# A minibinder for a Saprospiraceae SET domain-containing protein

We start with an 86-residue helical minibinder that lays a long loop across its target, a SET domain-containing protein from Saprospiraceae.

Target: MKEFILTADLNWEHIGYFEHLELRKAKETGGLGLFASIDFKPNEKICSFSAREVVQTPNYLTVQLDDQRHILLFPEHLQYINHSCAPTVFFDTERMELISLDHLVAGTELTFFYPSTEWDMNQSFVCNCGAEKCQKFISGAAGLDKNILKEYKLNPFIKNKLGEL

Starting design: NREAARAFVAQLSDEQLELMMELFPKSNGRGLPPPTPEEQAAAIRESFPSVSREEEDAAEGILEQIEARGISFDDFFVAAYRRLQQ

The predicted pose of the binder on its target:
């Protein structure tokens, strides 16, 4: 199905398609974002991912696997999935699969909850997701209340770190 | 470093910290490379028209101190946020 009706998005410029996903650039900021180009059902595997590179020092593009390992993602376009405090997808680092959290309608931005993989981020930020339950400041799971974190799907690494507290 | 950031934040009032948190550019995460310190300062100053002249003068003074002390903006804002949550 062509996504013609999505071409009128005043805030986003189309960059390219990657299978069932669309890369866009925000007109105001130039920031990249990844969008669904088809519908996904709840808890559906969107794609597999793997490590293009494993690094010990994280950067703004890495996903954390454990205390020592951070990965640069393959396929590379997955690196541009932004944060939301009301996320639409989940990086399952055990299965190495990107999973929808709920029904994703074509044209919806893929977002994940960064503290679901990141313990203590090098690059914190004030969140602009607009969610009702927005945490406002995102620095990784270490900076959030355990009661708040319990409301999110989290990877085992993060759950284990919380249990050590 | 985080220790220097905490020491500076301890010198500031809650009102000053709330102002800086309000002026800090919002983000959705990974869409852009992290800004340089100069770019972060510029983005905060671009928000100055939205606040009073008194608030602008206060924020400018705080920006100058962050730079003079060699504190990263990330360390400053982590420290400010944690102080305000207490």
């Amino acid at each position: 199905m062509k996504e013609f009706i999505l071409t009128a998005d005043l805030n986003w410029e189309h960059i390219g398609y990657f299978e069932h996903l669309e890369l866009r650039k925000a007109k105001e900021t130039g920031g990249l974002g990844l969008f669904a180009s088809i519908d996904f059902k709840p808890n559906e595997k969107i794609c597999s991912f793997s490590a293009r590179e494993v690094v010990q020092t994280p950067n703004y593009l890495t996903v954390q696997l454990d205390d020592q390992r951070h990965i640069l993602l393959f396929p590379e376009h997955l690196q541009y999935i932004n944060h939301s405090c009301a996320p639409t997808v989940f990086f399952d680092t055990e299965r190495m699969e990107l999973i929808s959290l709920d029904h994703l309608v074509a044209g919806t931005e893929l977002t994940f909850f960064y503290p679901s993989t990141e313990w203590d981020m090098n690059q914190s930020f004030v969140c602009n997701c607009g969610a009702e339950k927005c945490q406002k400041f995102i620095s990784g799971a270490a900076g959030l209340d355990k009661n708040i974190l319990k409301e999110y799907k989290l990877n085992p690494f993060i759950k284990n770190k919380l249990g050590e507290l | 470093n985080r220790e220097a950031a905490r020491a500076f934040v301890a010198q500031l009032s809650d009102e000053q910290l709330e102002l800086m948190m309000e002026l800090f550019p919002k983000s959705n995460g990974r869409g852009l490379p992290p800004p340089t310190p100069e770019e972060q300062a510029a983005a905060i100053r671009e928000s100055f028209p939205s606040v009073s002249r008194e608030e602008e003068d206060a924020a400018e003074g705080i920006l100058e101190q962050i730079e003079a002390r060699g504190i990263s903006f990330d360390d400053f804002f982590v420290a400010a946020y944690r102080r305000l949550q207490q």

In the binder's loop, Ser27 and Asn28 form backbone hydrogen bonds with target Val126, Asn128 and His83, while Arg30 lies among target Tyr60, Leu61, Phe112 and Tyr114. From the helices, binder Met21, Phe77, Val78 and Tyr81 gather around target Phe137. Every structure and outcome we discuss comes from computer prediction, not from the bench.

Each mutant changes the binder and is compared with the best version so far, the working design.

## R2N/G29E

R2N/G29E yields a binder predicted to grip the target less firmly than the working design, which we keep. The mutant has no reliable placement. Arg2 had a salt bridge with target Asp120, and Gly29 only grazed target Asn82, Tyr114 and Phe125. Glutamate may crowd that space, but we cannot separate the two changes.

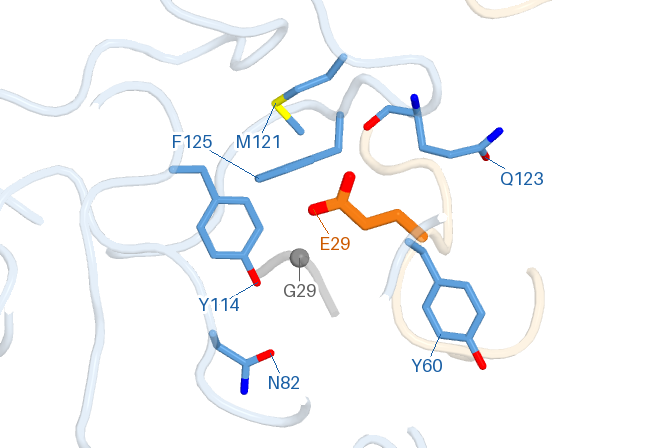
G29E overlaid on the earlier pose near target Asn82, Tyr114 and Phe125, with the old side chain gray, the new orange and target residues blue. Only one of the repeated predictions is pictured each time, with dashes for its possible hydrogen bonds; a bond that most other predictions lack is treated as absent in the text.

## S27E/R30E/P33I

With S27E/R30E/P33I, the modelled complex is likely looser, and its pose is uncertain. In the working design, Ser27 rests against target Phe125, Pro33 against target Tyr60, and Arg30 hydrogen-bonds to the target backbone. Glutamate cannot donate those bonds, one possible cause among three changes.

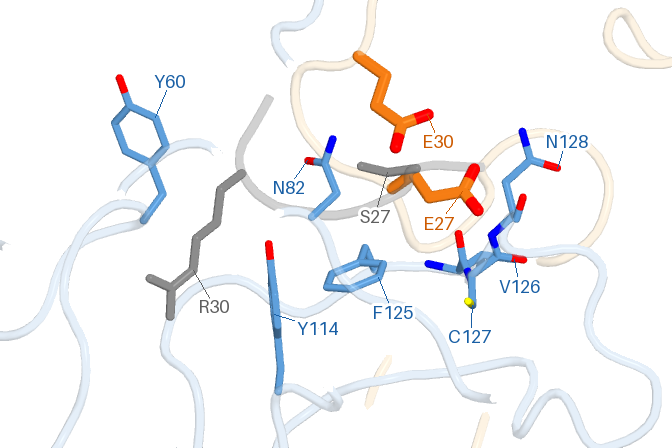
R30E and S27E overlaid on the earlier pose, with target Tyr60, Tyr114 and Phe125.

## F24R/G31S

F24R/G31S makes the predicted interaction stronger. Arg24 keeps phenylalanine's contact with target Val126 and adds hydrogen bonds to the side chain and backbone of target Ser124. Ser31 uses its hydroxyl to bond with target Asn82 and the backbone of target Leu32, partners glycine reached through its own backbone. Either change could explain the gain, and both join the working design.

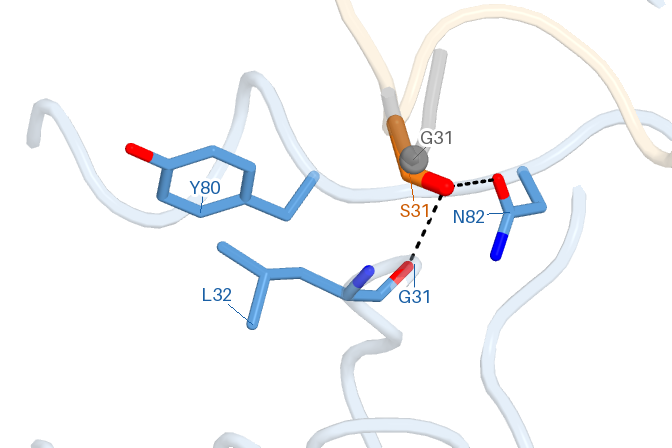
G31S with target Gly31, Leu32, Tyr80 and Asn82.

## K26L

Predicted binding after K26L is sharply reduced, with no dependable pose. Lys26 lies along target Val126 and Asn128. Leucine is shorter, branched and uncharged, so I infer that this spot favors a long, flexible chain with a polar tip. We keep lysine.

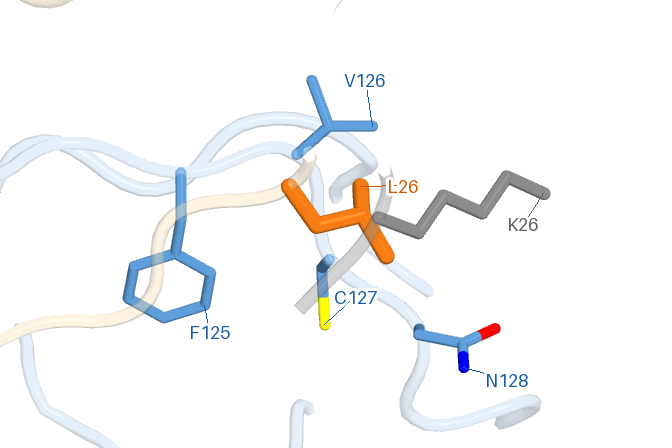
K26L overlaid on the earlier pose beside target Val126 and Asn128.

## M21L

M21L gives a binder expected to hold the target about as firmly as before. Leucine touches target Phe137 as methionine does, suggesting that either hydrophobic side chain serves. Binder Ser31 loses its bond to the backbone of target Leu32, at no evident cost. Met21 stays.

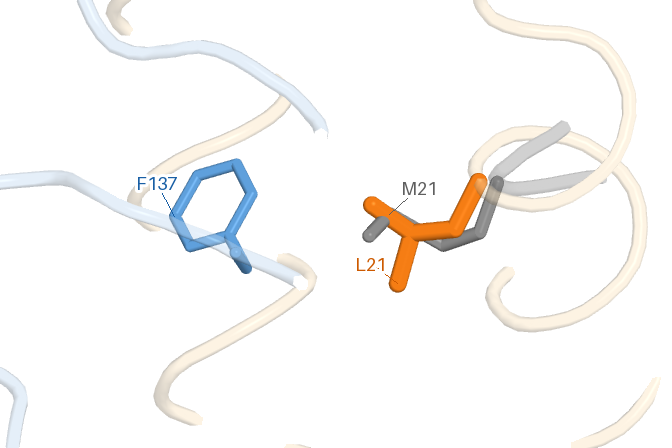
M21L beside target Phe137.

## R30F/S31Y

The complex bearing R30F/S31Y is predicted to be far looser, and we drop it. Arg30 was bonding to the backbone of target Tyr60 and Thr62, and Ser31 to target Leu32 and Asn82. Phenylalanine has no side-chain donor, and tyrosine needs much more room than serine. Without a trustworthy pose, both explanations remain guesses.

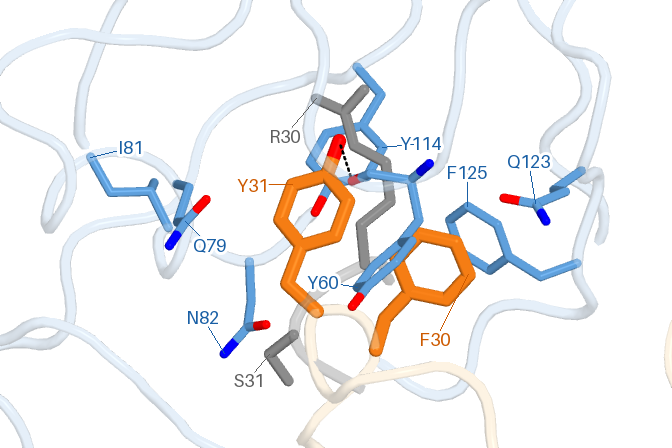
R30F and S31Y with target Tyr60, Asn82 and Tyr114.

## R24K/R30Y/Q85E

R24K/R30Y/Q85E makes the computed interaction much weaker and leaves the pose unresolved. Gln85 had no stable contact, but the changes remove the arginines bonding to target Ser124 and to target Tyr60 and Thr62. Neither lysine nor tyrosine reproduces arginine's fan of donors, which may be the problem. We carry none of them forward.

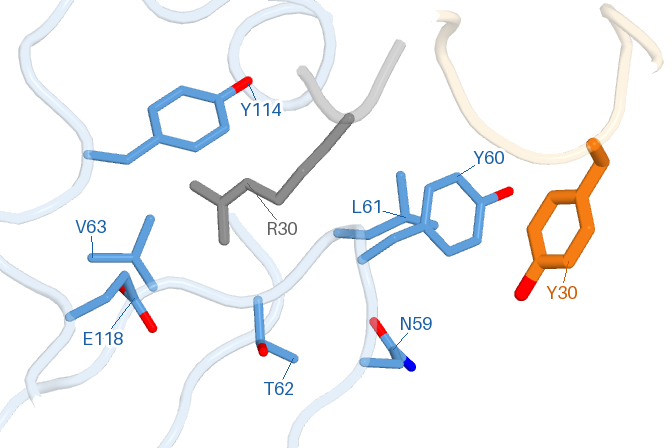
R30Y overlaid on the earlier pose near target Tyr60, Thr62 and Tyr114.

## K26N/L32I

Binding after K26N/L32I is tentatively predicted to fall, so the working design stands. The mutant finds no clear position. Asparagine lacks Lys26's reach along target Val126 and Asn128, while isoleucine branches next to the backbone where binder Leu32 touched target Gly31. The result fits a preference for Lys26 without isolating it.

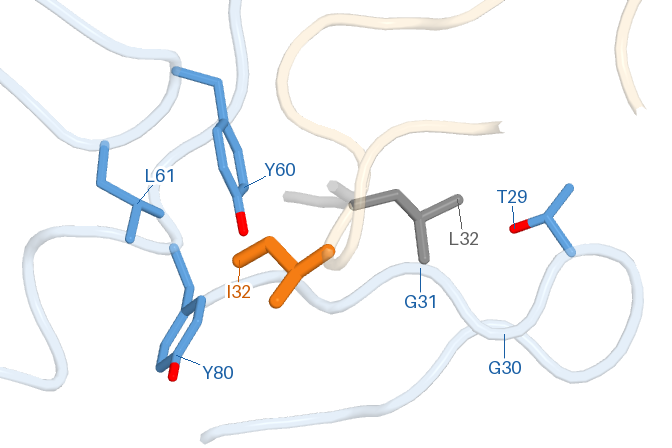
L32I with target Thr29, Gly30, Gly31 and Tyr60.

## S27V/R30K/L32I

S27V/R30K/L32I yields a binder with a weaker predicted grip and no settled pose, so we move on without it. Lysine retains Arg30's charge but offers fewer hydrogen bonds. Valine and isoleucine may also strain the loop, where Ser27 pairs with the backbone of target Val126 and Asn128. We cannot assign the loss to any one change.

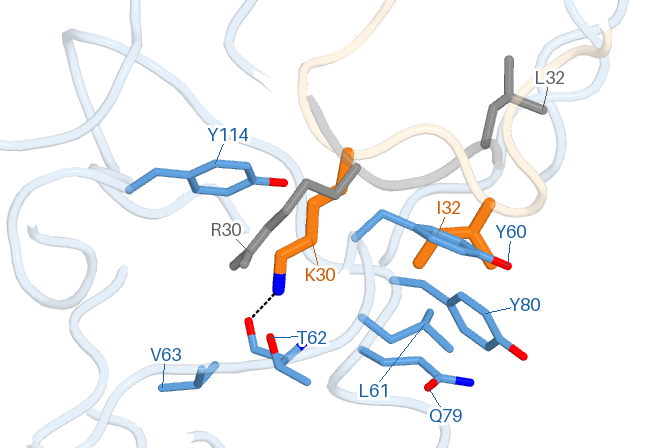
R30K and L32I with target Tyr60, Leu61, Thr62 and Tyr114.

## Y81N

With Y81N, the modelled complex is likely tighter, and Asn81 enters the working design. Both tyrosine and asparagine touch target Phe137, so the contacts do not explain the gain. This position apparently needs no aromatic ring.

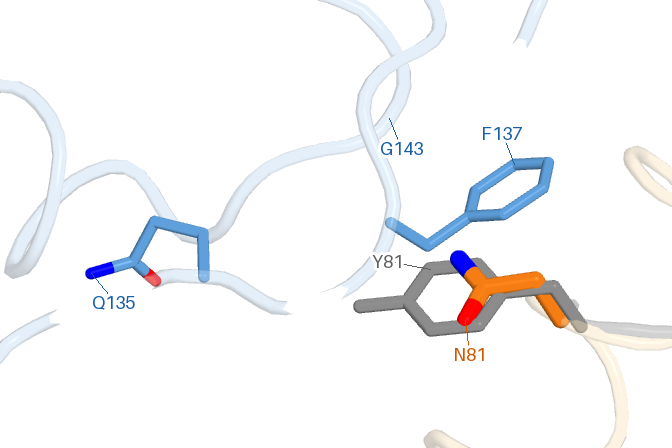
Y81N with target Gln135, Phe137 and Gly143.

## R2K/L32K/Q85R

R2K/L32K/Q85R strengthens the predicted interaction. Lys2 gives up the salt bridge with target Asp120. Where leucine touched target Gly31, Lys32 meets target Gly30 and bonds to the backbone of target Thr29. Gln85 only brushed target Gly143, whereas Arg85 bonds to its backbone, contacts target Leu144 and forms a salt bridge with target Asp145. These long, positive side chains plausibly reach new partners, and we keep all three changes.

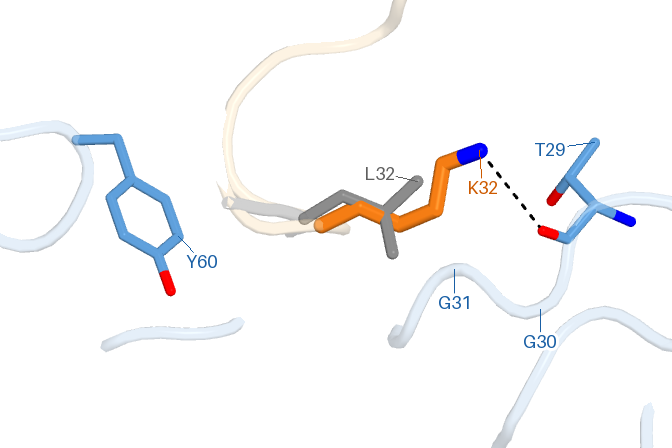
L32K with target Thr29, Gly30, Gly31 and Tyr60.

## P25A

Predicted binding after P25A drops steeply, and the placement becomes unreliable. Pro25 hardly meets target Val126, so direct contact explains little. Its ring restricts the backbone and may hold the loop in shape for its neighbors. Proline stays.

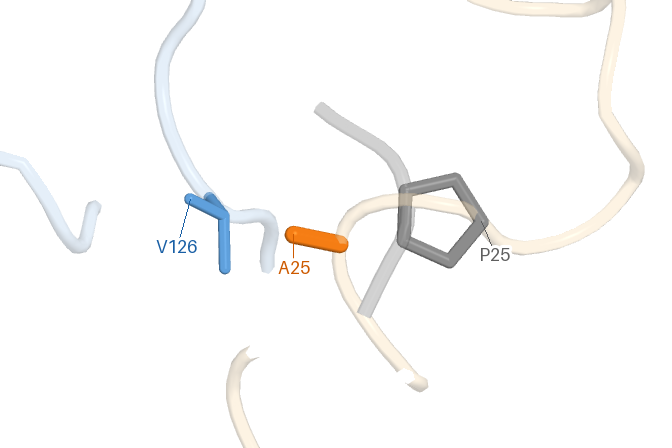
P25A overlaid on the earlier pose beside target Val126.

## S31Y/F77K

S31Y/F77K produces a binder expected to grip far less firmly, and we set it aside. The pose changes. Ser31 sat by target Gly31, Leu32 and Asn82, but Tyr31 lies among target Tyr60, Tyr114 and Phe125 and bonds to the backbone of target Gln123. Lys77 touches target Val126, whereas Phe77 met target Phe137. The new contacts apparently do not make up for the original fit.

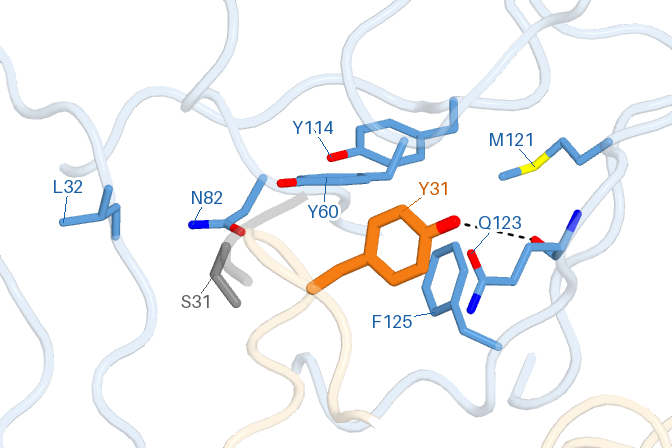
S31Y with target Tyr60, Tyr114, Gln123 and Phe125.

## F77W/R82A

The complex with F77W/R82A is computed to be much looser, so neither change stays. Trp77 still meets target Phe137, but binder Val78 loses its contact there. The larger ring may disturb this cluster. Position 82 makes no lasting contact as arginine or alanine, though it could matter indirectly.

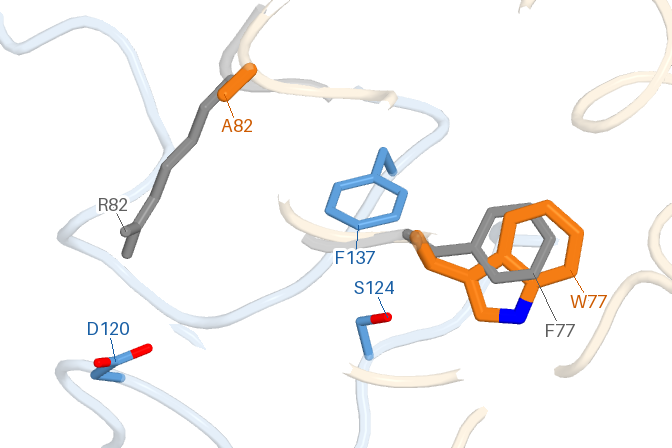
F77W and R82A with target Asp120, Ser124 and Phe137.

## Q40E/D74N

Q40E/D74N makes the predicted interaction stronger, and we adopt both changes. Position 40 has no consistent target contact either way. Asp74 touched target Gln123 and bonded to target Ser124. Asn74 loses the former, keeps the latter and adds a bond to the backbone of target Asn122, plausibly because an amide can donate as well as accept.

Elsewhere, binder Arg85 trades its backbone bond from target Gly143 to Gln135, and binder Arg30 loses contact with target Leu61 and Phe112. Neither change is tested alone.

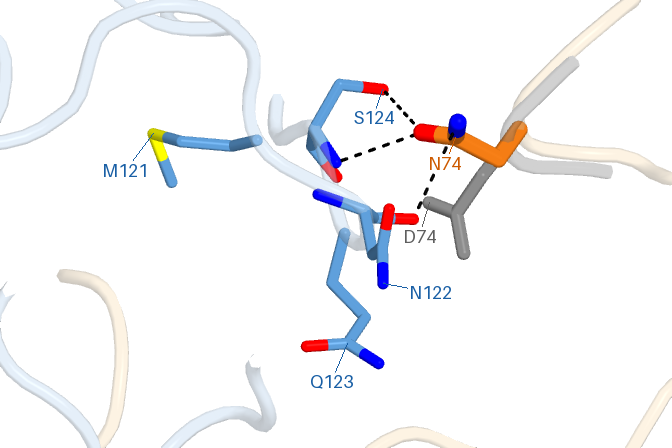
D74N with target Met121, Asn122, Gln123 and Ser124.

## The resulting design

That mutant is our best overall, carrying R2K/F24R/G31S/L32K/Q40E/D74N/Y81N/Q85R. It is predicted to bind far better than the starting design, with a confidently modelled interface.

Final design: NKEAARAFVAQLSDEQLELMMELRPKSNGRSKPPPTPEEEAAAIRESFPSVSREEEDAAEGILEQIEARGISFNDFFVAANRRLRQ

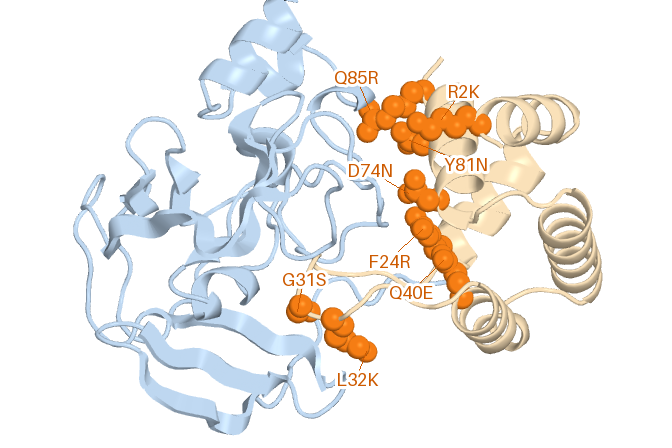
The whole final complex, with the target pale blue, the binder pale orange and side chains that differ from the start as orange spheres.

## What this target wants

The predictions favor a binder loop that meets the target's exposed backbone: Ser27 and Asn28 pairing with target Val126, Asn128 and His83, and Arg30 bonding to target Tyr60 and Thr62. Single changes support keeping rigid Pro25 and long Lys26.

They also favor polar partners around that loop, though these arrive in groups: binder Arg24 and Asn74 at target Ser124, a small serine at binder position 31, Lys32 at target Thr29, and Arg85 near target Gln135. Around target Phe137, they favor binder Phe77 and Val78, methionine or leucine at 21, and asparagine over tyrosine at 81.

The clearest changes to avoid are P25A and K26L. Every mutant that replaces Arg30 or Phe77, or introduces Tyr31 or Ile32, also has weaker predicted binding, although each carries other changes too.